A phenylalanine, with its broad aromatic ring, sat beside an arginine on one helix of the target, a putative ParA protein from Alphaproteobacteria. The site around it took in strands, loops and further helices.

The target sequence, possibly a single domain, was: MASVLVVATSKGGTGKTTIAASLAAYWRSDGKRVAMLDTDPNQAATRWFRKGSSYDNVEAQATSDEHAIIGAVQDLSERADIVIVDTAGFGNQSMIYAVGIADLVLIPVMADEASLFEASKMKKVIQSASALTRREIAFRTVLNRVKRATVVRHTERQLEALGLNPVDARIGDRAVFQEASYHGSSPQELAPKATASMEIRRLARELEPALLKT

The starting binder, a 125-residue nanobody, was: QVQLQESGGGLVQPGGSLRLSCAASGFTISSRTMGWFRQAPGKEREFVAASYSIDGSTNYADSVKGRFTISTDNAKNTVYLQMNSLNSGDTAVYYCAASPVNIIGRPTERSFRYWGQGTQVTVSS

Folding the sequences together gives this model.
Amino acid sequence: MASVLVVATSKGGTGKTTIAASLAAYWRSDGKRVAMLDTDPNQAATRWFRKGSSYDNVEAQATSDEHAIIGAVQDLSERADIVIVDTAGFGNQSMIYAVGIADLVLIPVMADEASLFEASKMKKVIQSASALTRREIAFRTVLNRVKRATVVRHTERQLEALGLNPVDARIGDRAVFQEASYHGSSPQELAPKATASMEIRRLARELEPALLKT
Amino acid sequence: QVQLQESGGGLVQPGGSLRLSCAASGFTISSRTMGWFRQAPGKEREFVAASYSIDGSTNYADSVKGRFTISTDNAKNTVYLQMNSLNSGDTAVYYCAASPVNIIGRPTERSFRYWGQGTQVTVSS
């Protein structure tokens, strides 16, 4: 049975985040079978995945229908080690269902007040889903698109004080993420020793204890 | 039982056209990635075209892009391959295939669980 990672993002448009796509490509390069649940109604990002080889044979479903999410994740889990759910197009009910079946919820956070507020709202959604399912649903936050180390440390302390479980990894605002998108590739494939690739690997390694434990 | 049955193959002159059909039973094509593959004598089976139900898009091998068109008729549960401007390099047995779930990346032979028996297309001057 696959482990389920829910990437809880507020960004719309494609239904895929740079983080979700980069983690999928990393775990695939690490020999894991990865599948994705995508809710982007325009589906433009799925065409990006077809430009290169980083996402070959990745199984997926697309739905924002709350009645279909659990079945979709079950179907994807049959042949995967990890199912990544990108929630960019989810309504409130769909989010509760996705969180309710998650082994881990990952919340990308930028270093600004609005992003901290949205992460706190997601914590409440996770708490509601935990109460409904009568289990503790693990979650972590990750700083995304960071530029300066001093702002990062301040924001990490704020995340800790708010009980938002930050990881040590940070995802910088790096040109290689945009370049990988243009080529249907990943930071690891384009520049395996670059900082961006090390950031994704470090993030993936921090998430694995919650995703791959029995 | 899941079955895929190809039809529409035959002999055609260079520059000609042919339309292949693949009737599916035991599942709904609107929930799958559907594909066409081909195998020429003495060669490995190669990807030709895919239709992705997840977003309605298509993908083609470079050798057929602009000449072949994959399409679906959900009401008839049937997948088509319209082949135009045929040349001798297109001579092969053509196979219809279905994935167990949708695919978002490039599909390979391993992406597909269900296969038809194939239909012969021969381009002969």
């Amino acid at each position: 049975m696959a482990s389920v990672l829910v990437v809880a993002t507020s960004k719309g448009g494609t239904g895929k985040t740079t983080i979700a796509a980069s983690l999928a490509a990393y775990w695939r390069s690490d020999g894991k079978r990865v599948a994705m649940l995508d809710t982007d109604p325009n589906q433009a990002a799925t065409r990006w995945f077809r430009k290169g080889s980083s996402y070959d044979n990745v199984e997926a479903q697309a739905t924002s229908d709350e009645h279909a999410i659990i079945g979709a994740v079950q179907d994807l889990s049959e042949r995967a080690d990890i199912v990544i759910v990108d929630t960019a197009g989810f309504g409130n009910q769909s989010m509760i269902y996705a969180v309710g079946i998650a082994d881990l919820v990952l919340i990308p956070v930028m270093a600004d007040e609005a992003s901290l507020f949205e992460a706190s709202k997601m914590k409440k959604v996770i708490q509601s889903a935990s109460a409904l399912t009568r289990r503790e649903i693990a979650f972590r936050t990750v700083l995304n698109r960071v530029k300066r180390a001093t702002v990062v440390r301040h924001t990490e302390r704020q995340l800790e004080a708010l009980g938002l479980n930050p990881v040590d990894a940070r995802i910088g605002d790096r040109a290689v993420f945009q370049e990988a998108s243009y080529h249907g590739s990943s930071p690891q494939e384009l520049a395996p020793k670059a900082t961006a690739s090390m950031e994704i690997r470090r993030l993936a390694r921090e998430l694995e204890p919650a995703l791959l434990k029995t | 039982q899941v079955q895929l049955q190809e039809s529409g193959g035959g002999l055609v002159q260079p520059g000609g056209s042919l339309r292949l059909s693949c009737a599916a039973s035991g599942f709904t094509i609107s929930s799958r990635t559907m594909g066409w593959f081909r195998q020429a004598p003495g060669k490995e089976r190669e990807f030709v075209a895919a239709s992705y139900s997840i977003d309605g898009s298509t993908n083609y091998a470079d050798s057929v892009k602009g000449r072949f068109t994959i399409s679906t008729d959900n009401a008839k549960n049937t997948v088509y391959l319209q082949m135009n401007s045929l040349n001798s390099g297109d001579t092969a047995v053509y196979y219809c295939a279905a994935s167990p779930v949708n695919i978002i990346g490039r599909p390979t032979e391993r992406s597909f669980r269900y296969w038809g028996q194939g239909t012969q297309v021969t381009v002969s001057s």

Every structure and binding outcome here came from computation, with nothing measured experimentally. Numbering runs sequentially along each chain and follows no antibody scheme. A script chose the mutations, and each step was built on and compared with the best design so far, initially a nanobody that the model could not place with confidence.

From what the model said, the first step, Y52F in CDR2 with N102H in CDR3, likely enhanced binding greatly. A defined pose appeared, with F52 against the target's R50 and H102 hydrogen-bonded, backbone to backbone, to the target's strand at A60. This step could not divide the credit, and both mutations were carried forward.

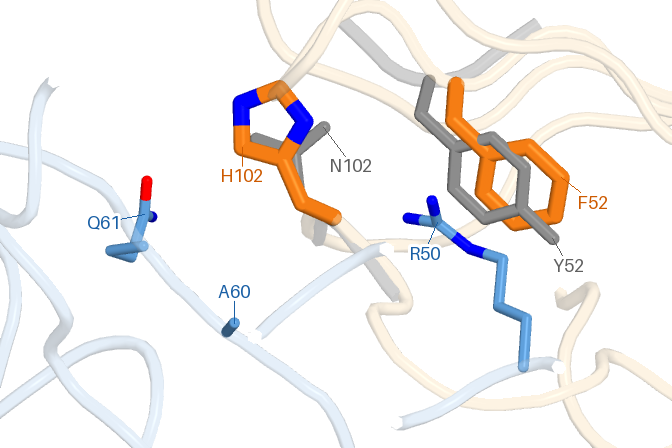
Y52F and N102H near target R50, A60 and Q61, with old side chains gray, new ones orange and target residues blue. Throughout, dashed lines are the polar contacts of just the one model drawn; a bond that most other predictions lack is treated as absent in the text.

The short version for H102Q: likely worse binding. Glutamine lost the backbone bond and only grazed target A60, Q61 and A62, while the binder's I103 and I104 both let go of target V58. The flexible amide may have held the loop against the strand less well than the ring had.

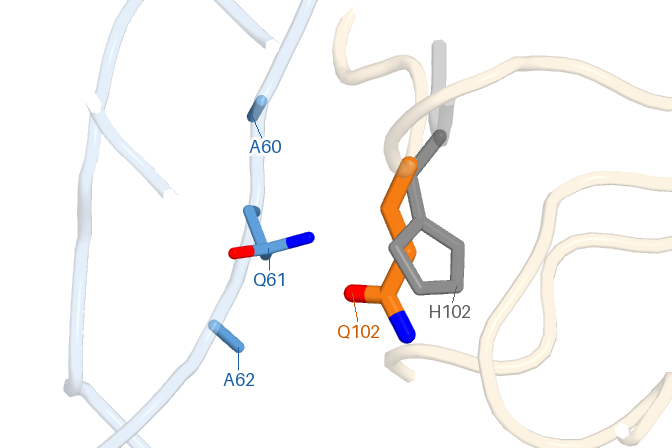
H102Q beside target A60, Q61 and A62.

With I54V and H102Y together, predicted affinity went down. In CDR2, residue 54 moved from target A62 to P41 and T46, while Y102 lay against P41 and A62 without the bond to A60. A new salt bridge between binder R113 and target D75 evidently did not compensate, though neither mutation could be blamed alone.

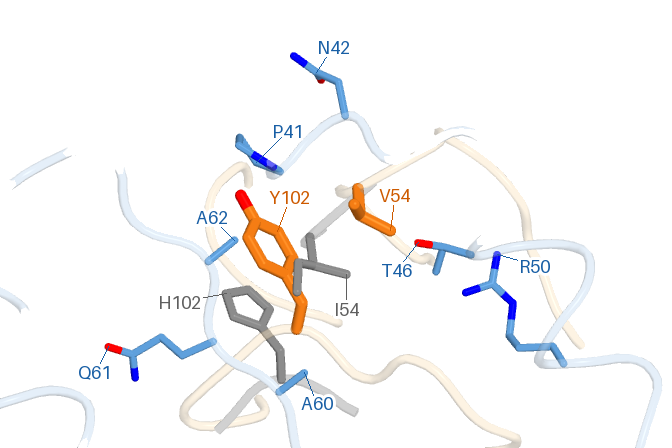
I54V and H102Y with target P41, T46, R50, A60 and A62.

According to the model, I54G likely diminished binding severely. Isoleucine had rested on target A62, and with glycine no reliable pose remained. Removing the side chain probably both cost a hydrophobic contact and loosened CDR2.

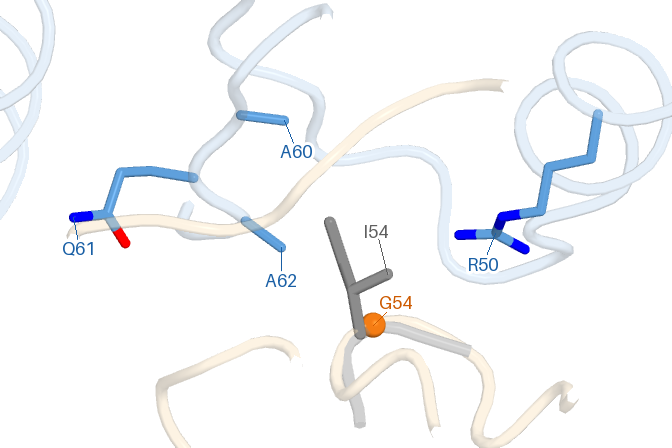
I54G, laid onto the earlier pose, near target R50, A60, Q61 and A62.

The short version for the binder's G56F: likely no change. Neither residue kept a lasting contact with the target, so the added CDR2 ring apparently had nothing to grip. Binder I103 slipped off target V58, and glycine was kept.

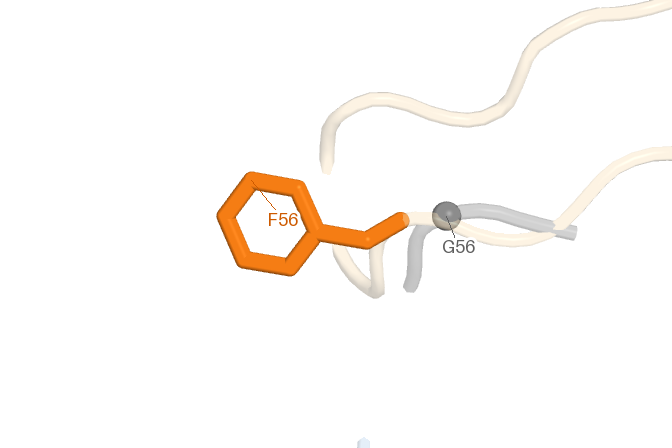
G56F, with no target residue close enough to draw.

For I104R in CDR3, predicted affinity fell sharply. Isoleucine had nestled among target M36, T46, F49, V58 and A60, with backbone hydrogen bonds to R50 and V58. The arginine variant could not be placed confidently, probably because a charge is costly to bury in such a largely nonpolar patch.

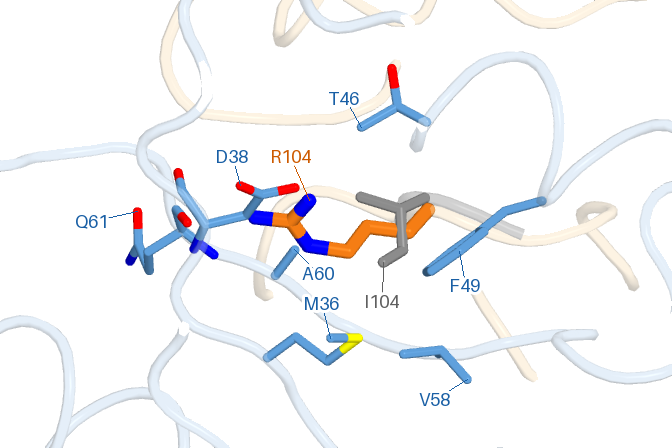
I104R, laid onto the earlier pose, among target M36, T46, F49, V58 and A60.

The model suggested that I104L likely had little effect on binding. Leucine preserved both backbone bonds and all of that residue's packing except with target T46, which binder D55 now touched. The patch seemed to accept another aliphatic side chain of the same size, and isoleucine stayed.

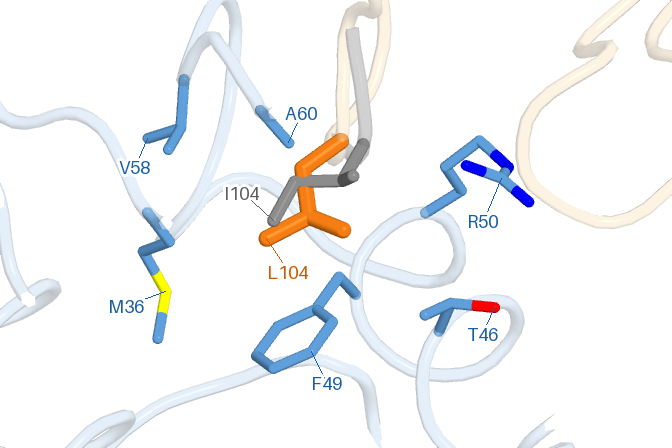
I104L among target M36, T46, F49, R50, V58 and A60.

In short, R110G with S111D in CDR3 likely meant worse binding. R110 had brushed target N57 and S111 had hydrogen-bonded to it. Afterwards G110 had no stable partner, D111 sat near the target's equally negative E59, and the pose had shifted. Repulsion was a plausible cause, although the loss of the arginine could also have mattered.

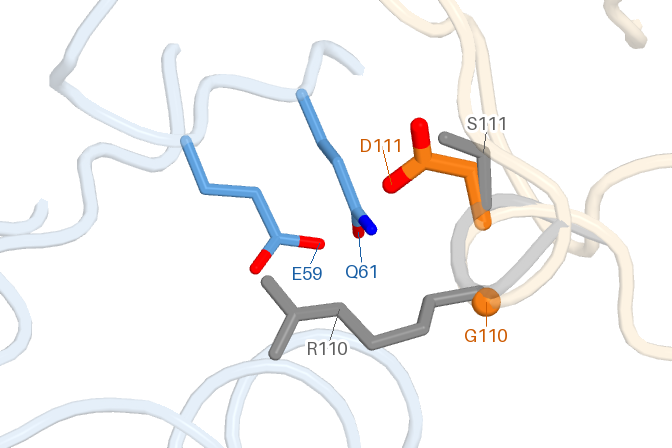
R110G and S111D near target E59 and Q61, with the old binder laid onto the new pose.

With P100G in CDR3, predicted affinity went up. Proline had leaned on target R79, whereas glycine made no lasting contact, and the binder settled into a different pose. Its V101 left target E59 for A62, T63 and A72. The backbone bonds moved two residues along the target strand, H102's from A60 to A62 and I104's from V58 to A60. Replacing a rigid proline probably freed the loop to make this move, and the mutation was carried forward.

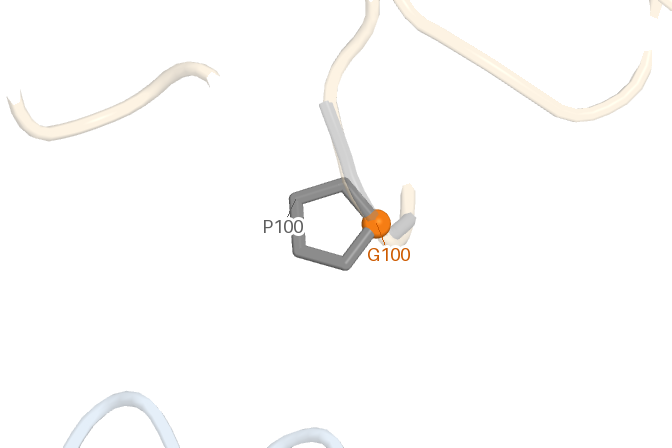
P100G, with the old binder laid onto the new pose and no target residue close enough to draw.

From what the model said, I103M likely diminished binding. Both side chains only skimmed target R50, A60 and Q61, so the local contacts did not explain the result. Nearby, binder G105 lost its backbone bond to target A60, hinting at a disturbed loop.

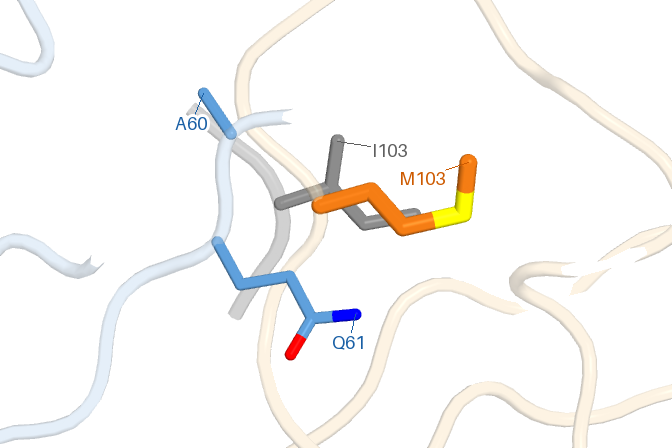
I103M beside target A60 and Q61.

The short version for the binder's D55N: likely much worse binding. This CDR2 aspartate had touched target Q43 and formed a salt bridge with R50, whereas asparagine merely rested against R50. Binder I104 also lost target F49, and G105 its bond to A60. Since the two side chains are nearly the same shape, the missing negative charge was the likeliest cause.

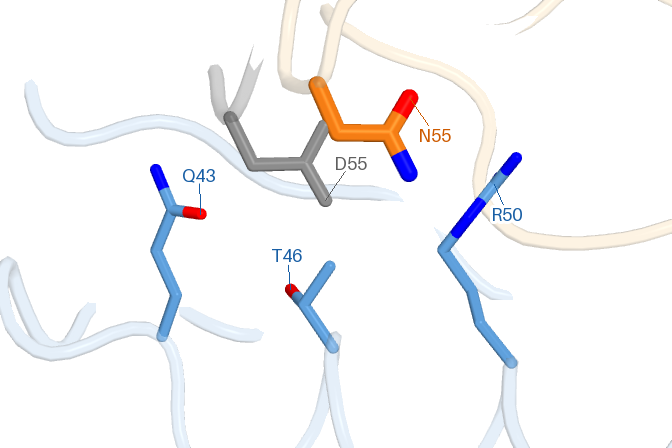
Binder D55N near target Q43, T46 and R50.

For I103L, predicted affinity stayed about level. Leucine made the same glancing contacts with target R50, A60 and Q61 as isoleucine. Binder D55 gained a hydrogen bond to target T46 and a salt bridge with R47, a reminder that extra contacts need not improve a design. Isoleucine was retained.

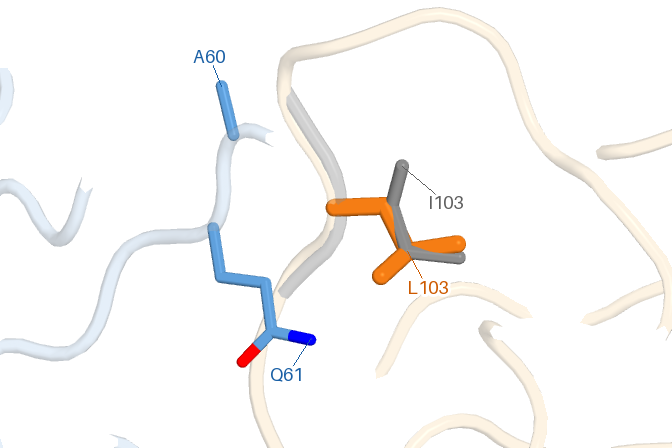
I103L beside target A60 and Q61.

According to the model, H102I likely diminished binding drastically. Histidine had lain against target A62 and bonded to its backbone, but isoleucine left no trustworthy pose. A side chain branched so near the backbone may have fitted poorly against the strand.

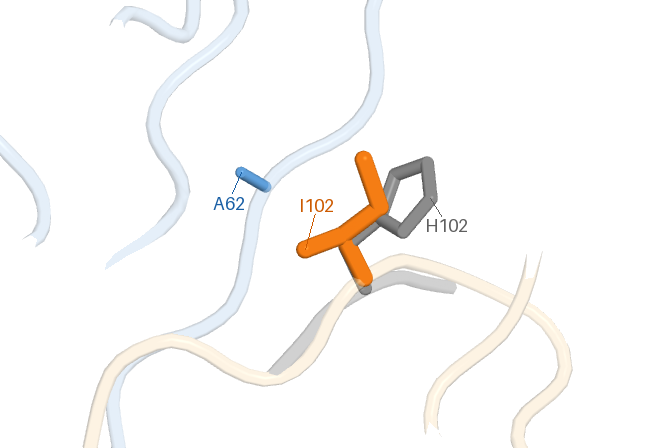
H102I next to target A62.

In short, V101Y with I104Y likely meant far worse binding. V101 had fitted against target Q61, A62, T63 and A72, and I104 against T46, F49 and the strand from A60 to A62. With two tyrosines, no dependable pose was found. Crowding was a reasonable guess, but either ring could have been responsible.

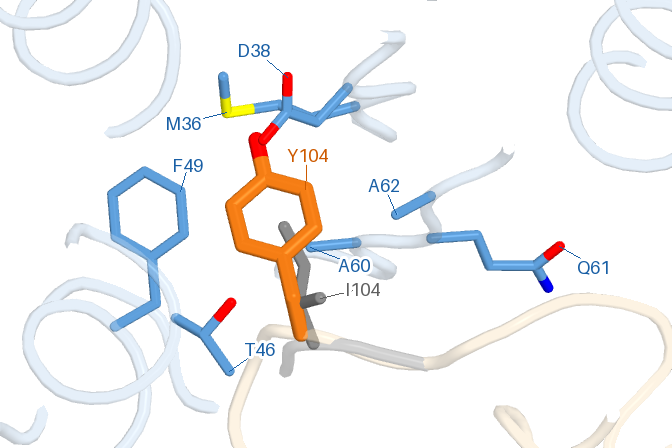
I104Y among target M36, T46, F49, A60, Q61 and A62.

With H102N, which restored the starting residue, predicted affinity dropped. Asparagine kept both the packing and the backbone bond at target A62, so the contacts offered no explanation. The comparison did isolate histidine as the more favorable of the two, at least in this pose.

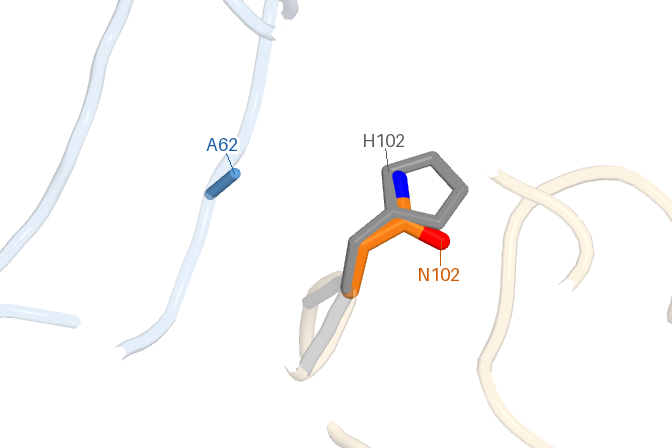
H102N next to target A62.

The model suggested that F52N with S111N likely diminished binding heavily. F52 had lain against target R50, while S111 had made only passing contact with E59 and Q61, and the variant had no convincing pose. Aromatic rings pair well with arginine, which made the loss of F52 the stronger suspect, though neither mutation was tried alone.

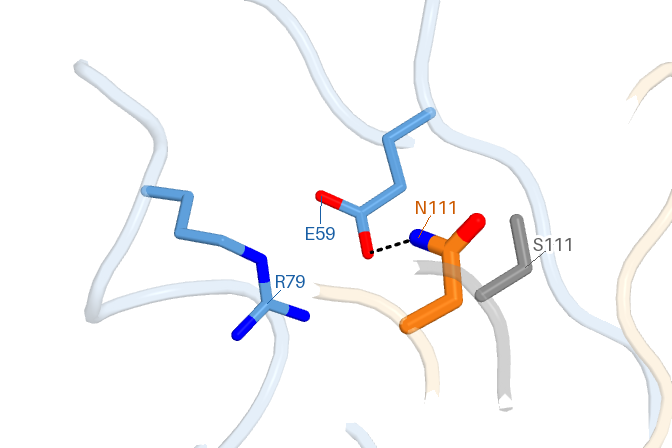
S111N near target E59 and R79.

The short version for G105V in CDR3: likely better binding. Glycine had offered a backbone bond to target A60, whereas valine packed against the target's F49, Y55, D56 and A60. That bond was lost, as was a salt bridge between binder R106 and target D56, but covering more of the surface by the aromatic rings apparently outweighed both. The mutation was kept.

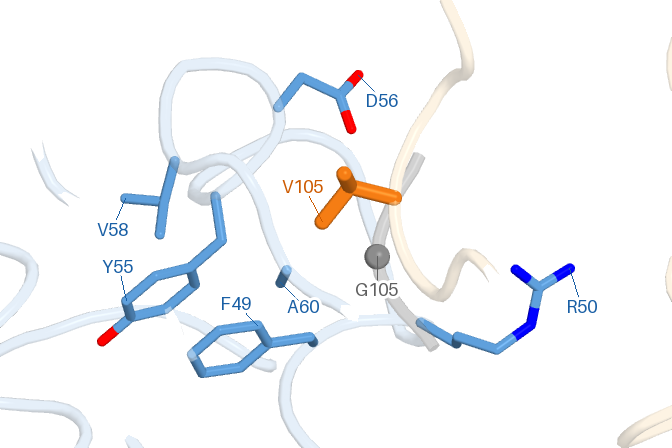
G105V among target F49, R50, Y55, D56, V58 and A60.

The best design overall thus carried Y52F, P100G, N102H and G105V. It had a confidently modelled interface and was predicted to bind far better than the start.

Its sequence was: QVQLQESGGGLVQPGGSLRLSCAASGFTISSRTMGWFRQAPGKEREFVAASFSIDGSTNYADSVKGRFTISTDNAKNTVYLQMNSLNSGDTAVYYCAASGVHIIVRPTERSFRYWGQGTQVTVSS

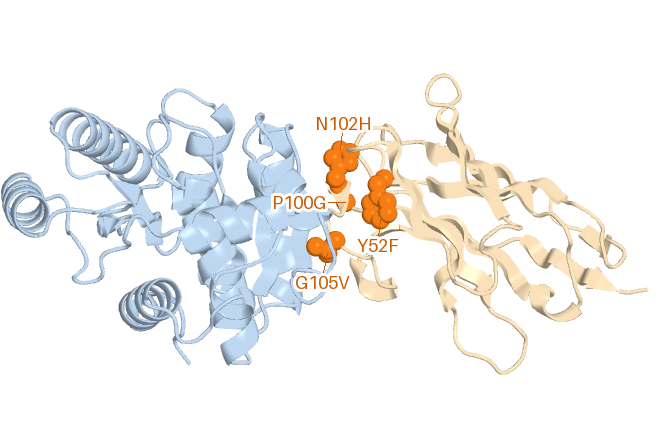
The final complex, with the target pale blue, the binder pale orange and side chains that differ from the start as orange spheres.

For this target, the predictions favor a CDR3 that pairs its backbone with the strand at A60 and A62 and covers the patch around F49 with aliphatic side chains. On the binder, that means isoleucine at 104 (leucine did as well in the earlier pose), valine at 105 and histidine at 102. Glycine at 100 appears to let the loop settle, with V101 reaching target T63 and A72. In CDR2, the predictions favor a hydrophobic side chain at 54 and a negative charge at 55 facing target R50, which binder F52 and S57 also engage.

They argue against arginine at binder position 104, glycine at 54, asparagine at 55, methionine at 103 and every replacement tried for H102. Less certainly, since these mutations came in pairs, they discourage tyrosines at 101 and 104, loss of the ring at 52, and an acidic side chain near the target's E59.